# Shaping a minibinder against a WYL domain-containing protein

This site on a WYL domain-containing protein from Gammaproteobacteria mixes aromatic and aliphatic side chains with charged ones. A binder must cover the greasy surface without stranding charges or backbone polar groups away from water.

Target sequence: MVRALRQQQRLEVDYLGVTNPSREGRVIVPTRFVKTAQRWHLRAWCEQSQGYRDFVLSRFRGEPDLLGRPLTPLPEDIAWHTHITLCIRPDPRLSPAQQAALAADYGMANGELLLPSRAALANYLLLDMHIHTKMLDGNPAAQQLILANIDEVKPWLFGG

Starting binder, with 64 residues and three helices: MKSYDEYTDEELYKMFKEEADEFLKNFSDKGLKFLLKLAEMVPDEEDIISYYFYKFLVEILEKR

Structure prediction before any mutation:
Amino acid sequence: MVRALRQQQRLEVDYLGVTNPSREGRVIVPTRFVKTAQRWHLRAWCEQSQGYRDFVLSRFRGEPDLLGRPLTPLPEDIAWHTHITLCIRPDPRLSPAQQAALAADYGMANGELLLPSRAALANYLLLDMHIHTKMLDGNPAAQQLILANIDEVKPWLFGG
Amino acid sequence: MKSYDEYTDEELYKMFKEEADEFLKNFSDKGLKFLLKLAEMVPDEEDIISYYFYKFLVEILEKR
């Protein structure tokens, strides 16, 4: 009961960002916890960026300040509620024998692995598989796998 | 080795709790209270991860 009554409150927090460590408070509205293979995150609406962001829990600093409920309803978290499929294949620049070995290792039907995901979580799955969407011309021996439907997935990688 | 579909809810809870305990062990009491405040603000939805994380935080802090 008490937990439900406190939902969707604005909170001012100090957060240590990777690209620009800042002591300025960020105003967020927590929505859910997210567990990835690498870390635990808080997914929250961020007033400064006007979008949903995932905050690494270990990077919060200081004391949180409650600021009350939002004056207007939050936008729908479209990326969280949208489901997509990641189509994973061996890198076609590898030899046929190497591609066949990877397909067997991952149990690929018809040479591909289909992974359902929330759009908001797709980037984490790709990172966990060492698939680089921003440097597609990287070393095939190091990457081994590609995202075959990048055009369908890419819009969510920069908005989630 | 069992697939996740073969685990009971209690077995999945125990496995998830072990991961959460490993993560939370390095937080101070002040840090855990910060996380609890965040968890108290999360909507009461059918998100099993958020629900159990809240329960783990309450449980740990009550024992300290």
């Amino acid at each position: 009961m008490v937990r439900a009554l406190r939902q969707q409150q604005r909170l001012e927090v100090d957060y240590l960002g990777v690209t620009n460590p800042s002591r300025e408070g960020r105003v967020i509205v927590p929505t859910r916890f997210v567990k990835t293979a690498q870390r635990w995150h808080l997914r929250a609406w961020c007033e400064q960026s006007q979008g949903y962001r995932d905050f690494v829990l270990s990077r919060f600093r200081g004391e949180p300040d409650l600021l009350g409920r939002p004056l207007t309803p939050l936008p729908e978290d479209i990326a969280w509620h949208t489901h997509i499929t990641l189509c994973i294949r061996p890198d076609p620049r590898l030899s046929p024998a190497q591609q066949a070995a990877l397909a067997a290792d991952y149990g690929m039907a018809n040479g591909e692995l289909l992974l359902p995901s929330r759009a908001a979580l797709a980037n984490y799955l790709l990172l966990d598989m060492h698939i680089h969407t921003k440097m597609l011309d990287g070393n095939p021996a190091a990457q081994q796998l590609i995202l075959a439907n990048i055009d369908e997935v890419k819009p969510w990688l920069f908005g989630g | 080795m069992k697939s996740y579909d073969e685990y009971t809810d209690e077995e999945l809870y125990k496995m998830f709790k072990e991961e959460a305990d490993e993560f939370l062990k390095n937080f101070s009491d002040k840090g855990l209270k910060f996380l609890l405040k965040l968890a108290e603000m999360v909507p009461d939805e059918e998100d099993i991860i958020s629900y159990y994380f809240y329960k783990f935080l309450v449980e740990i802090l009550e024992k300290r």

The structures and binding outcomes here are all predictions, with no experiments behind them. Each step changes binder residues in the parent sequence, meaning the best design so far, and is judged against it.

## Step 1: Phe23Ile, Asp44Asn

Phe23 in helix 1 rests on target Trp40 and Leu57; loop residue Asp44 has no steady partner. In the prediction, this mutant looks like a wash, so the parent sequence stays. Ile23 keeps only target Trp40, but binder Phe27 picks up Leu57, perhaps compensating.

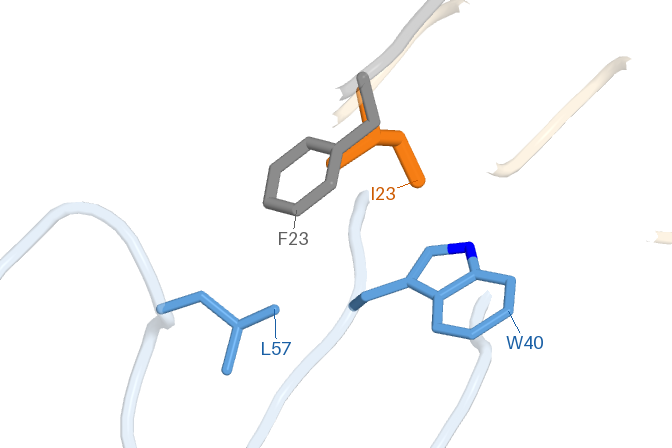
Phe23Ile beside target Trp40 and Leu57, with the old side chain gray, the new orange and target residues blue. Throughout, dashed lines are the polar contacts of just the one model drawn; the text goes by what most predictions agree on, which may be fewer bonds.

## Step 2: Phe27Tyr, Asp44Gln

Loop residue Phe27 touches target Ser58, while Asp44 is unengaged. Predicted engagement persists about unchanged, and neither change is kept. Tyr27 only grazes target Leu57 and Ser58, and Gln44 brushes target Arg3, apparently adding little.

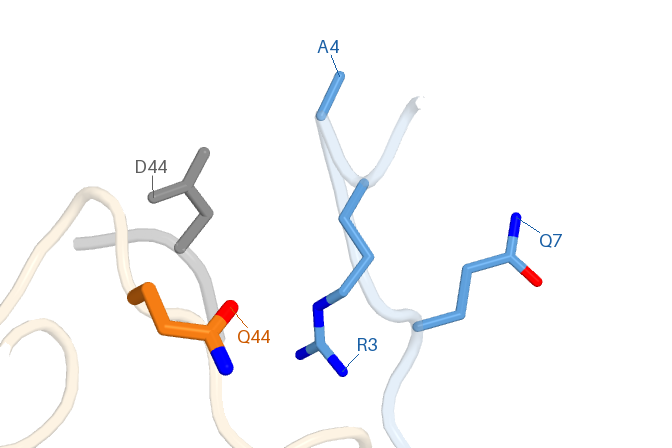
Asp44Gln near target Arg3, Ala4 and Gln7.

## Step 3: Lys30Ile, Ala39Leu, Asp47Gln

In helix 2, Lys30 forms a salt bridge with target Glu63 and Ala39 meets target Phe33; loop residue Asp47 skims target Arg32, Phe33 and Trp80. Binding-wise, the variant is predicted to be severely impaired. It cannot be placed reliably, so crowding by leucine and the lost charge pair are only possible causes.

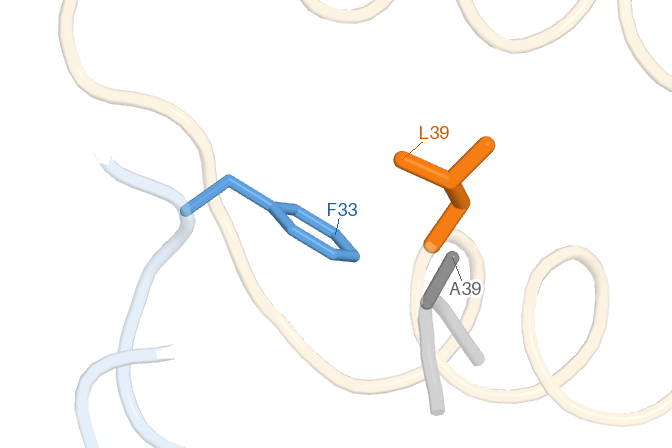
Ala39Leu beside target Phe33.

## Step 4: Lys30Arg, Phe53Gly

Lys30 pairs with target Glu63, and Phe53 in helix 3 covers target Phe33, Trp40 and Leu57. The modelled mutant looks like a big step backward. No dependable arrangement emerges. Arginine preserves the charge, so suspicion falls on glycine, which removes nonpolar surface and tends to loosen helices.

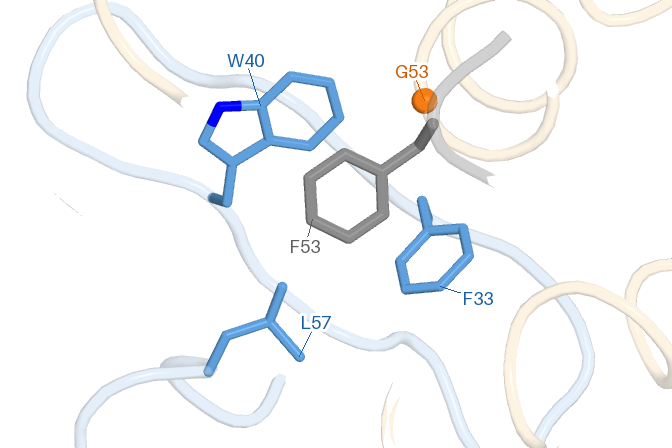
Phe53Gly with target Phe33, Trp40 and Leu57.

## Step 5: Leu38Val, Glu40Arg

In helix 2, Leu38 reaches target Leu42 and Phe60, while Glu40 brushes target Arg6. Predicted engagement wanes. Val38 trades target Phe60 for Pro30, and Arg40 finds no steady partner. Valine may be too short for this hydrophobic patch.

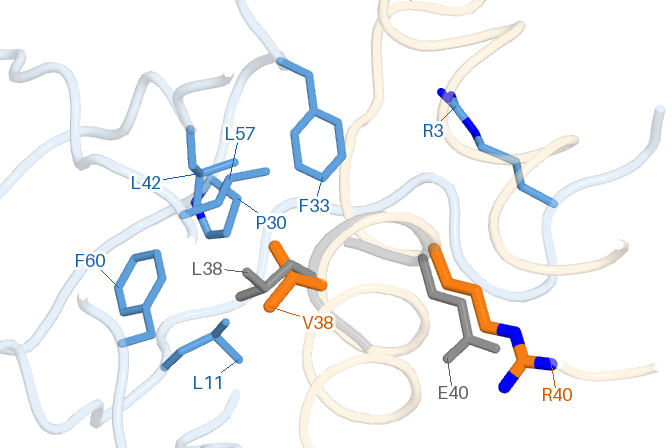
Leu38Val and Glu40Arg with target Pro30, Leu42 and Phe60.

## Step 6: Phe34Leu, Met41Arg

Along helix 2, Phe34 spans target Val13, Phe60 and Gly62 through Pro64; Met41 meets target Gln9, Leu11, Pro30 and Leu66. Computed binding is badly impaired. The complex is too uncertain to read, but losing a broad ring and putting charge among nonpolar groups could both hurt.

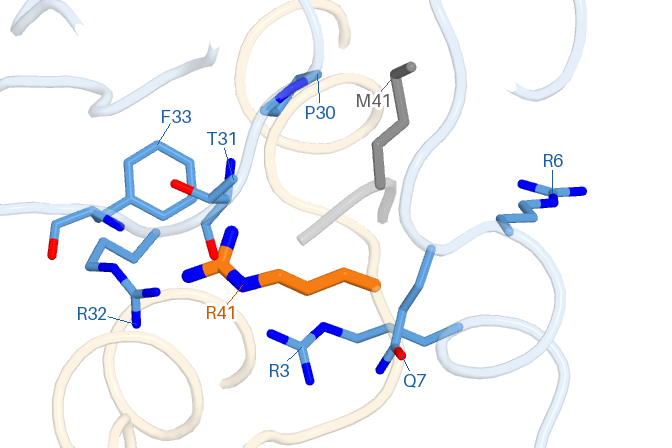
Met41Arg, overlaid on the parent sequence's pose, near target Arg6, Pro30 and Phe33.

## Step 7: Glu19Tyr, Glu45Asp

Glu19 in helix 1 makes a salt bridge with target Lys35; loop residue Glu45 has no lasting contact. As modelled, the mutant looks like a step backward. Its placement is uncertain, though neutral tyrosine cannot supply that salt bridge, a plausible cost.

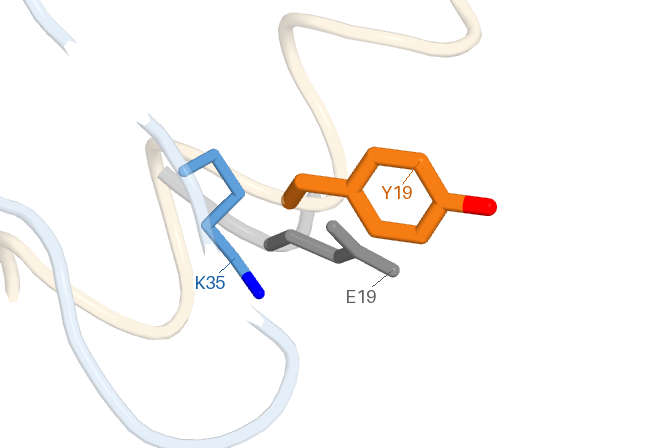
Glu19Tyr beside target Lys35.

## Step 8: Tyr51Glu, Phe53Met

In helix 3, Tyr51 lacks a steady partner, while Phe53 touches target Phe33, Trp40 and Leu57. Predicted engagement intensifies, and both changes enter the parent sequence. Glu51 reaches target Met1, and Met53 retains target Phe33 and Trp40. Unlike glycine, flexible methionine probably preserves enough hydrophobic cover, though either change could supply the gain.

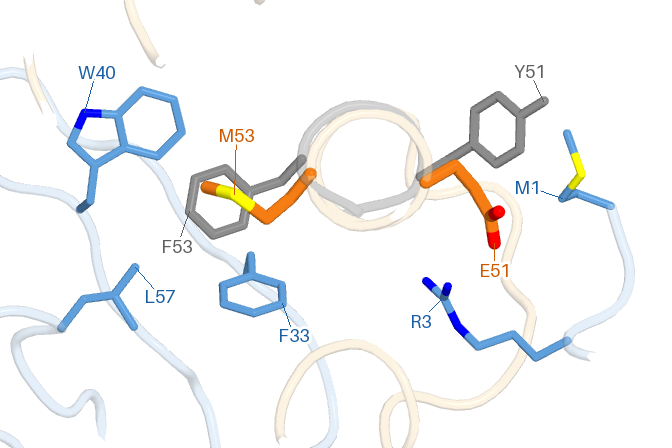
Phe53Met and Tyr51Glu with target Met1, Phe33 and Trp40.

## Step 9: Phe27Lys, Lys37Asn, Asp44His

Phe27 touches target Ser58, Lys37 in helix 2 lies along target Pro64 and Leu66, and Asp44 now meets target Met1. Binding-wise, the variant is predicted to be impaired. Lys27 hardly reaches its partner, and Asn37 and His44 lose theirs, suggesting that too little surface stays covered.

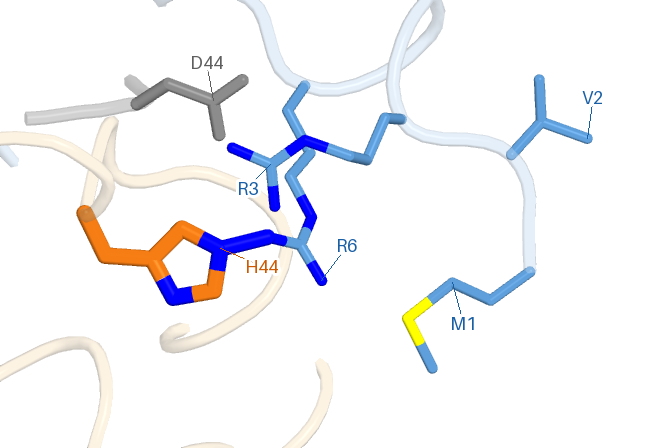
Asp44His near target Met1, Val2, Arg3 and Arg6.

## Step 10: Glu19Thr, Val42Glu

Glu19 contacts target Lys35 and Trp40; loop residue Val42 sits against the target strand from Pro30 to Phe33. Honestly, this mutant looks like a major predicted setback. No trustworthy complex results. Removing a salt bridge while pressing a carboxylate toward nonpolar surface may explain it.

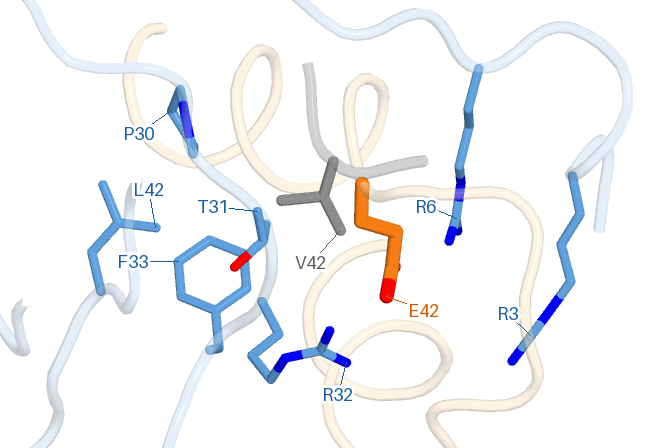
Val42Glu beside target Pro30, Thr31, Arg32 and Phe33.

## Step 11: Lys37Arg, Ala39Gly

Lys37 lies on target Pro64 and Leu66, and Ala39 on target Phe33. Modelled engagement wanes sharply. Arg37 keeps its partners. Gly39 gains a backbone hydrogen bond to target Arg6, but both it and binder Val42 lose target Phe33. Together with step 3, this suggests that alanine's methyl is a close fit.

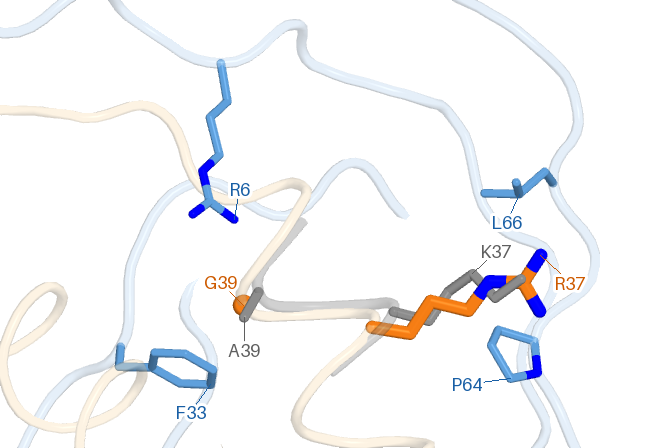
Lys37Arg and Ala39Gly with target Arg6, Phe33, Pro64 and Leu66.

## Step 12: Phe16Leu, Phe34Tyr, Lys37Phe

Phe16 in helix 1 touches target Trp40, Phe34 covers target Val13 and the loop around Gly62, and Lys37 meets target Pro64 and Leu66. Predicted binding is improved, and all three changes are carried forward. Leu16 only grazes target Lys35, Tyr34 stays on the loop, and Phe37 adds target Arg6 and Leu11. Binder Asp47 also gains a salt bridge with target Arg32. The ring at 37 plausibly suits its largely nonpolar surroundings, but its contribution is not isolated.

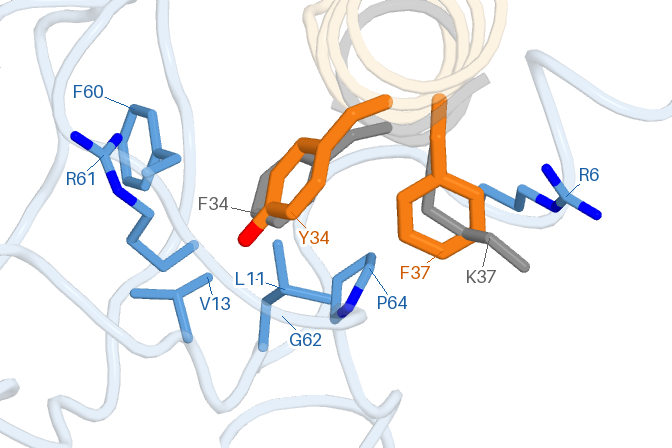
Phe34Tyr and Lys37Phe with target Arg6, Leu11, Phe60 and Pro64.

## Step 13: Phe23Leu, Ile49Val

Phe23 contacts target Trp40 and Leu57; Ile49 in helix 3 shares that tryptophan. The computed result looks like a wash, and the parent sequence stands. Both new residues touch target Trp40, while binder Phe27 again takes up Leu57, possibly offsetting the smaller side chain at 23.

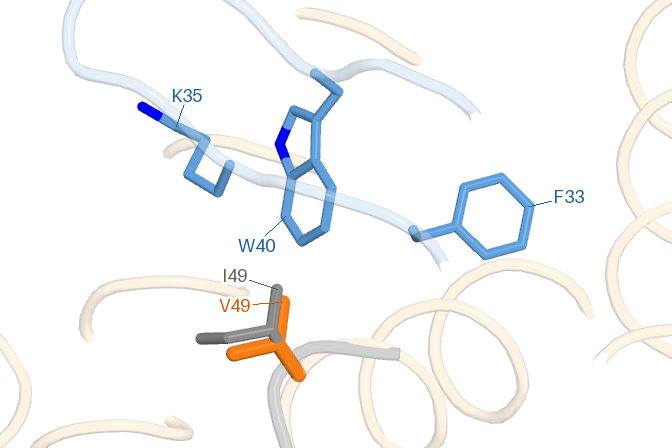
Ile49Val near target Phe33, Lys35 and Trp40.

## Step 14: Met41Ala, Ile49Val

Met41 touches target Gln9, Leu11, Pro30 and Leu66 and shares a backbone hydrogen bond with Gln8; Ile49 meets target Trp40. Predicted engagement intensifies, and both changes join the parent sequence. Ala41 keeps target Gln9, Leu11 and Pro30, and Val49 keeps its partner. Binder Tyr4 and Tyr34 gain hydrogen bonds to the target backbone at Lys35 and Arg61, respectively. Alanine may let the binder settle differently, although valine is never tested alone.

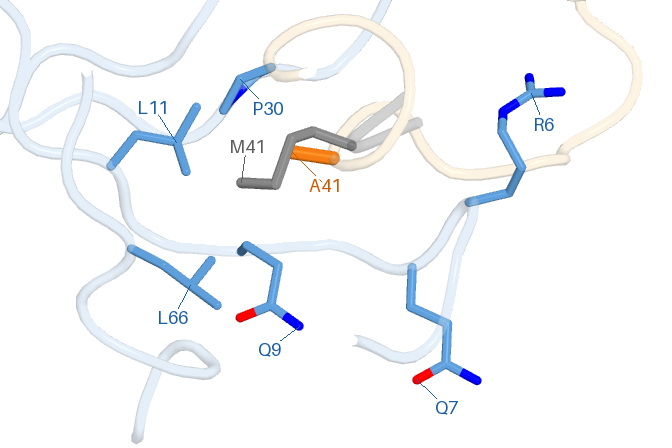
Met41Ala with target Gln9, Leu11, Pro30 and Leu66.

## Step 15: Ser3Val, Ala20Val, Val49Trp

Ser3, in the opening loop, has no steady contact; Ala20 in helix 1 and Val49 both touch target Trp40. Binding-wise, the variant is predicted to be greatly impaired. Val20 and Trp49 still meet that ring, and Trp49 adds target Lys35, but binder Leu16 loses both and Tyr4 loses its hydrogen bond. Extra bulk may displace these neighbours.

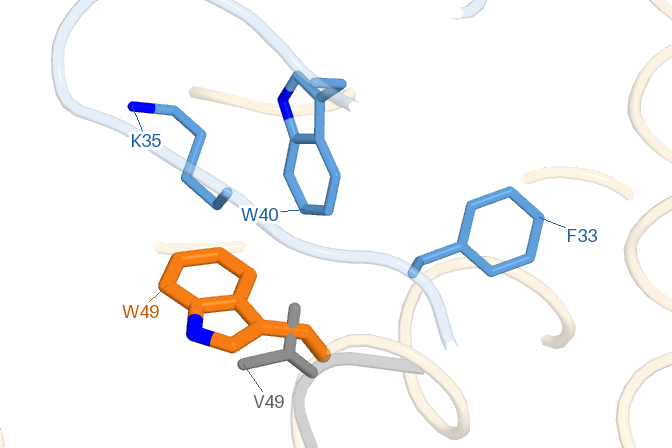
Val49Trp beside target Phe33, Lys35 and Trp40.

## Step 16: Glu6Arg, Leu16Ser, Phe37His

Loop residue Glu6 is unengaged, Leu16 touches target Lys35 and Trp40, and Phe37 covers target Leu11, Pro64 and Leu66. The modelled mutant looks like a long step backward. Arg6 skims target Pro116, Ser16 keeps only target Trp40, and His37 only target Pro64. Smaller, more polar side chains probably cover these patches poorly.

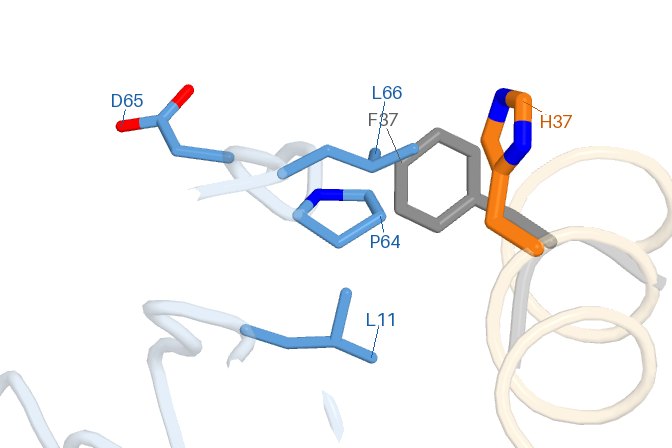
Phe37His with target Leu11, Pro64, Asp65 and Leu66.

## Step 17: Leu35Ile, Glu51Trp

Leu35 in helix 2 rests on target Leu57, and Glu51 now grazes target Arg6. Computed engagement wanes. Ile35 adds target Phe33, and Trp51 brushes target Arg3 and Arg6. These local contacts do not explain the decline, though binder Tyr4 and Leu16 lose contacts with target Lys35.

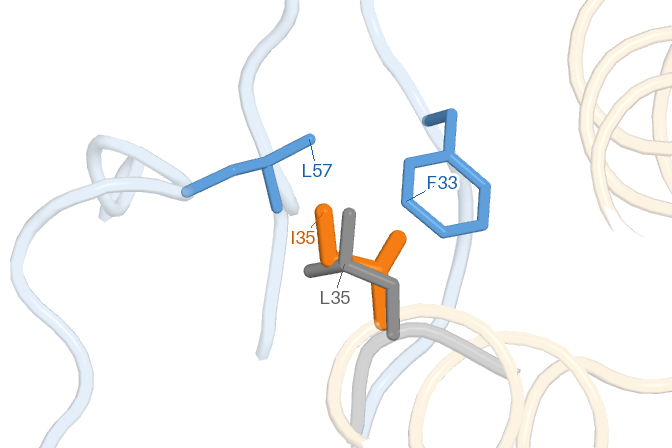
Leu35Ile beside target Phe33 and Leu57.

## What the target wants

The best design comes from step 14 and carries Phe16Leu, Phe34Tyr, Lys37Phe, Met41Ala, Ile49Val, Tyr51Glu and Phe53Met. It is predicted to bind far better than the start, with a confidently modelled interface.

Final sequence: MKSYDEYTDEELYKMLKEEADEFLKNFSDKGLKYLLFLAEAVPDEEDIVSEYMYKFLVEILEKR

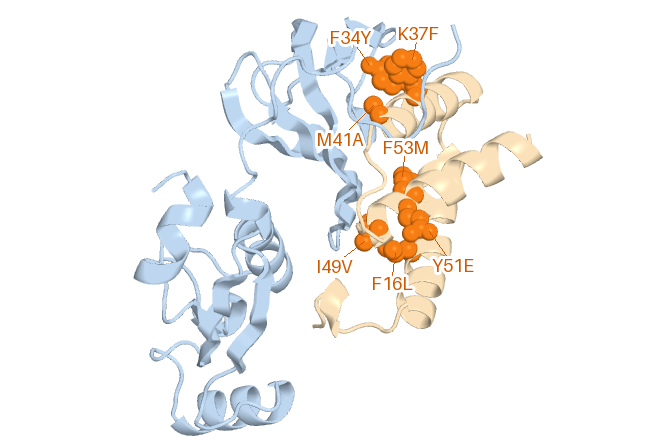
The final complex, with the target pale blue, the binder pale orange and changed side chains as orange spheres.

Because changes always come in groups, preferences at single positions are inferences. Along binder helix 2, the predictions favor aromatic rings at 34 and 37 around target Pro64, leucines at 35 and 38, and alanines at 39 and 41, followed by nonpolar Val42. Around target Phe33 and Trp40, they favor hydrophobic binder residues at 16, 23, 49 and 53, with small Ala20 and some latitude at 23.

They also favor keeping the polar links: binder Glu19 with target Lys35, binder Asp47 with target Arg32, and binder Tyr4, Tyr34 and Ser50 with the target backbone. They argue against charge at 41 or 42, glycine at 39 or 53, extra bulk at 20, 39 or 49, and smaller polar residues at 16 or 37.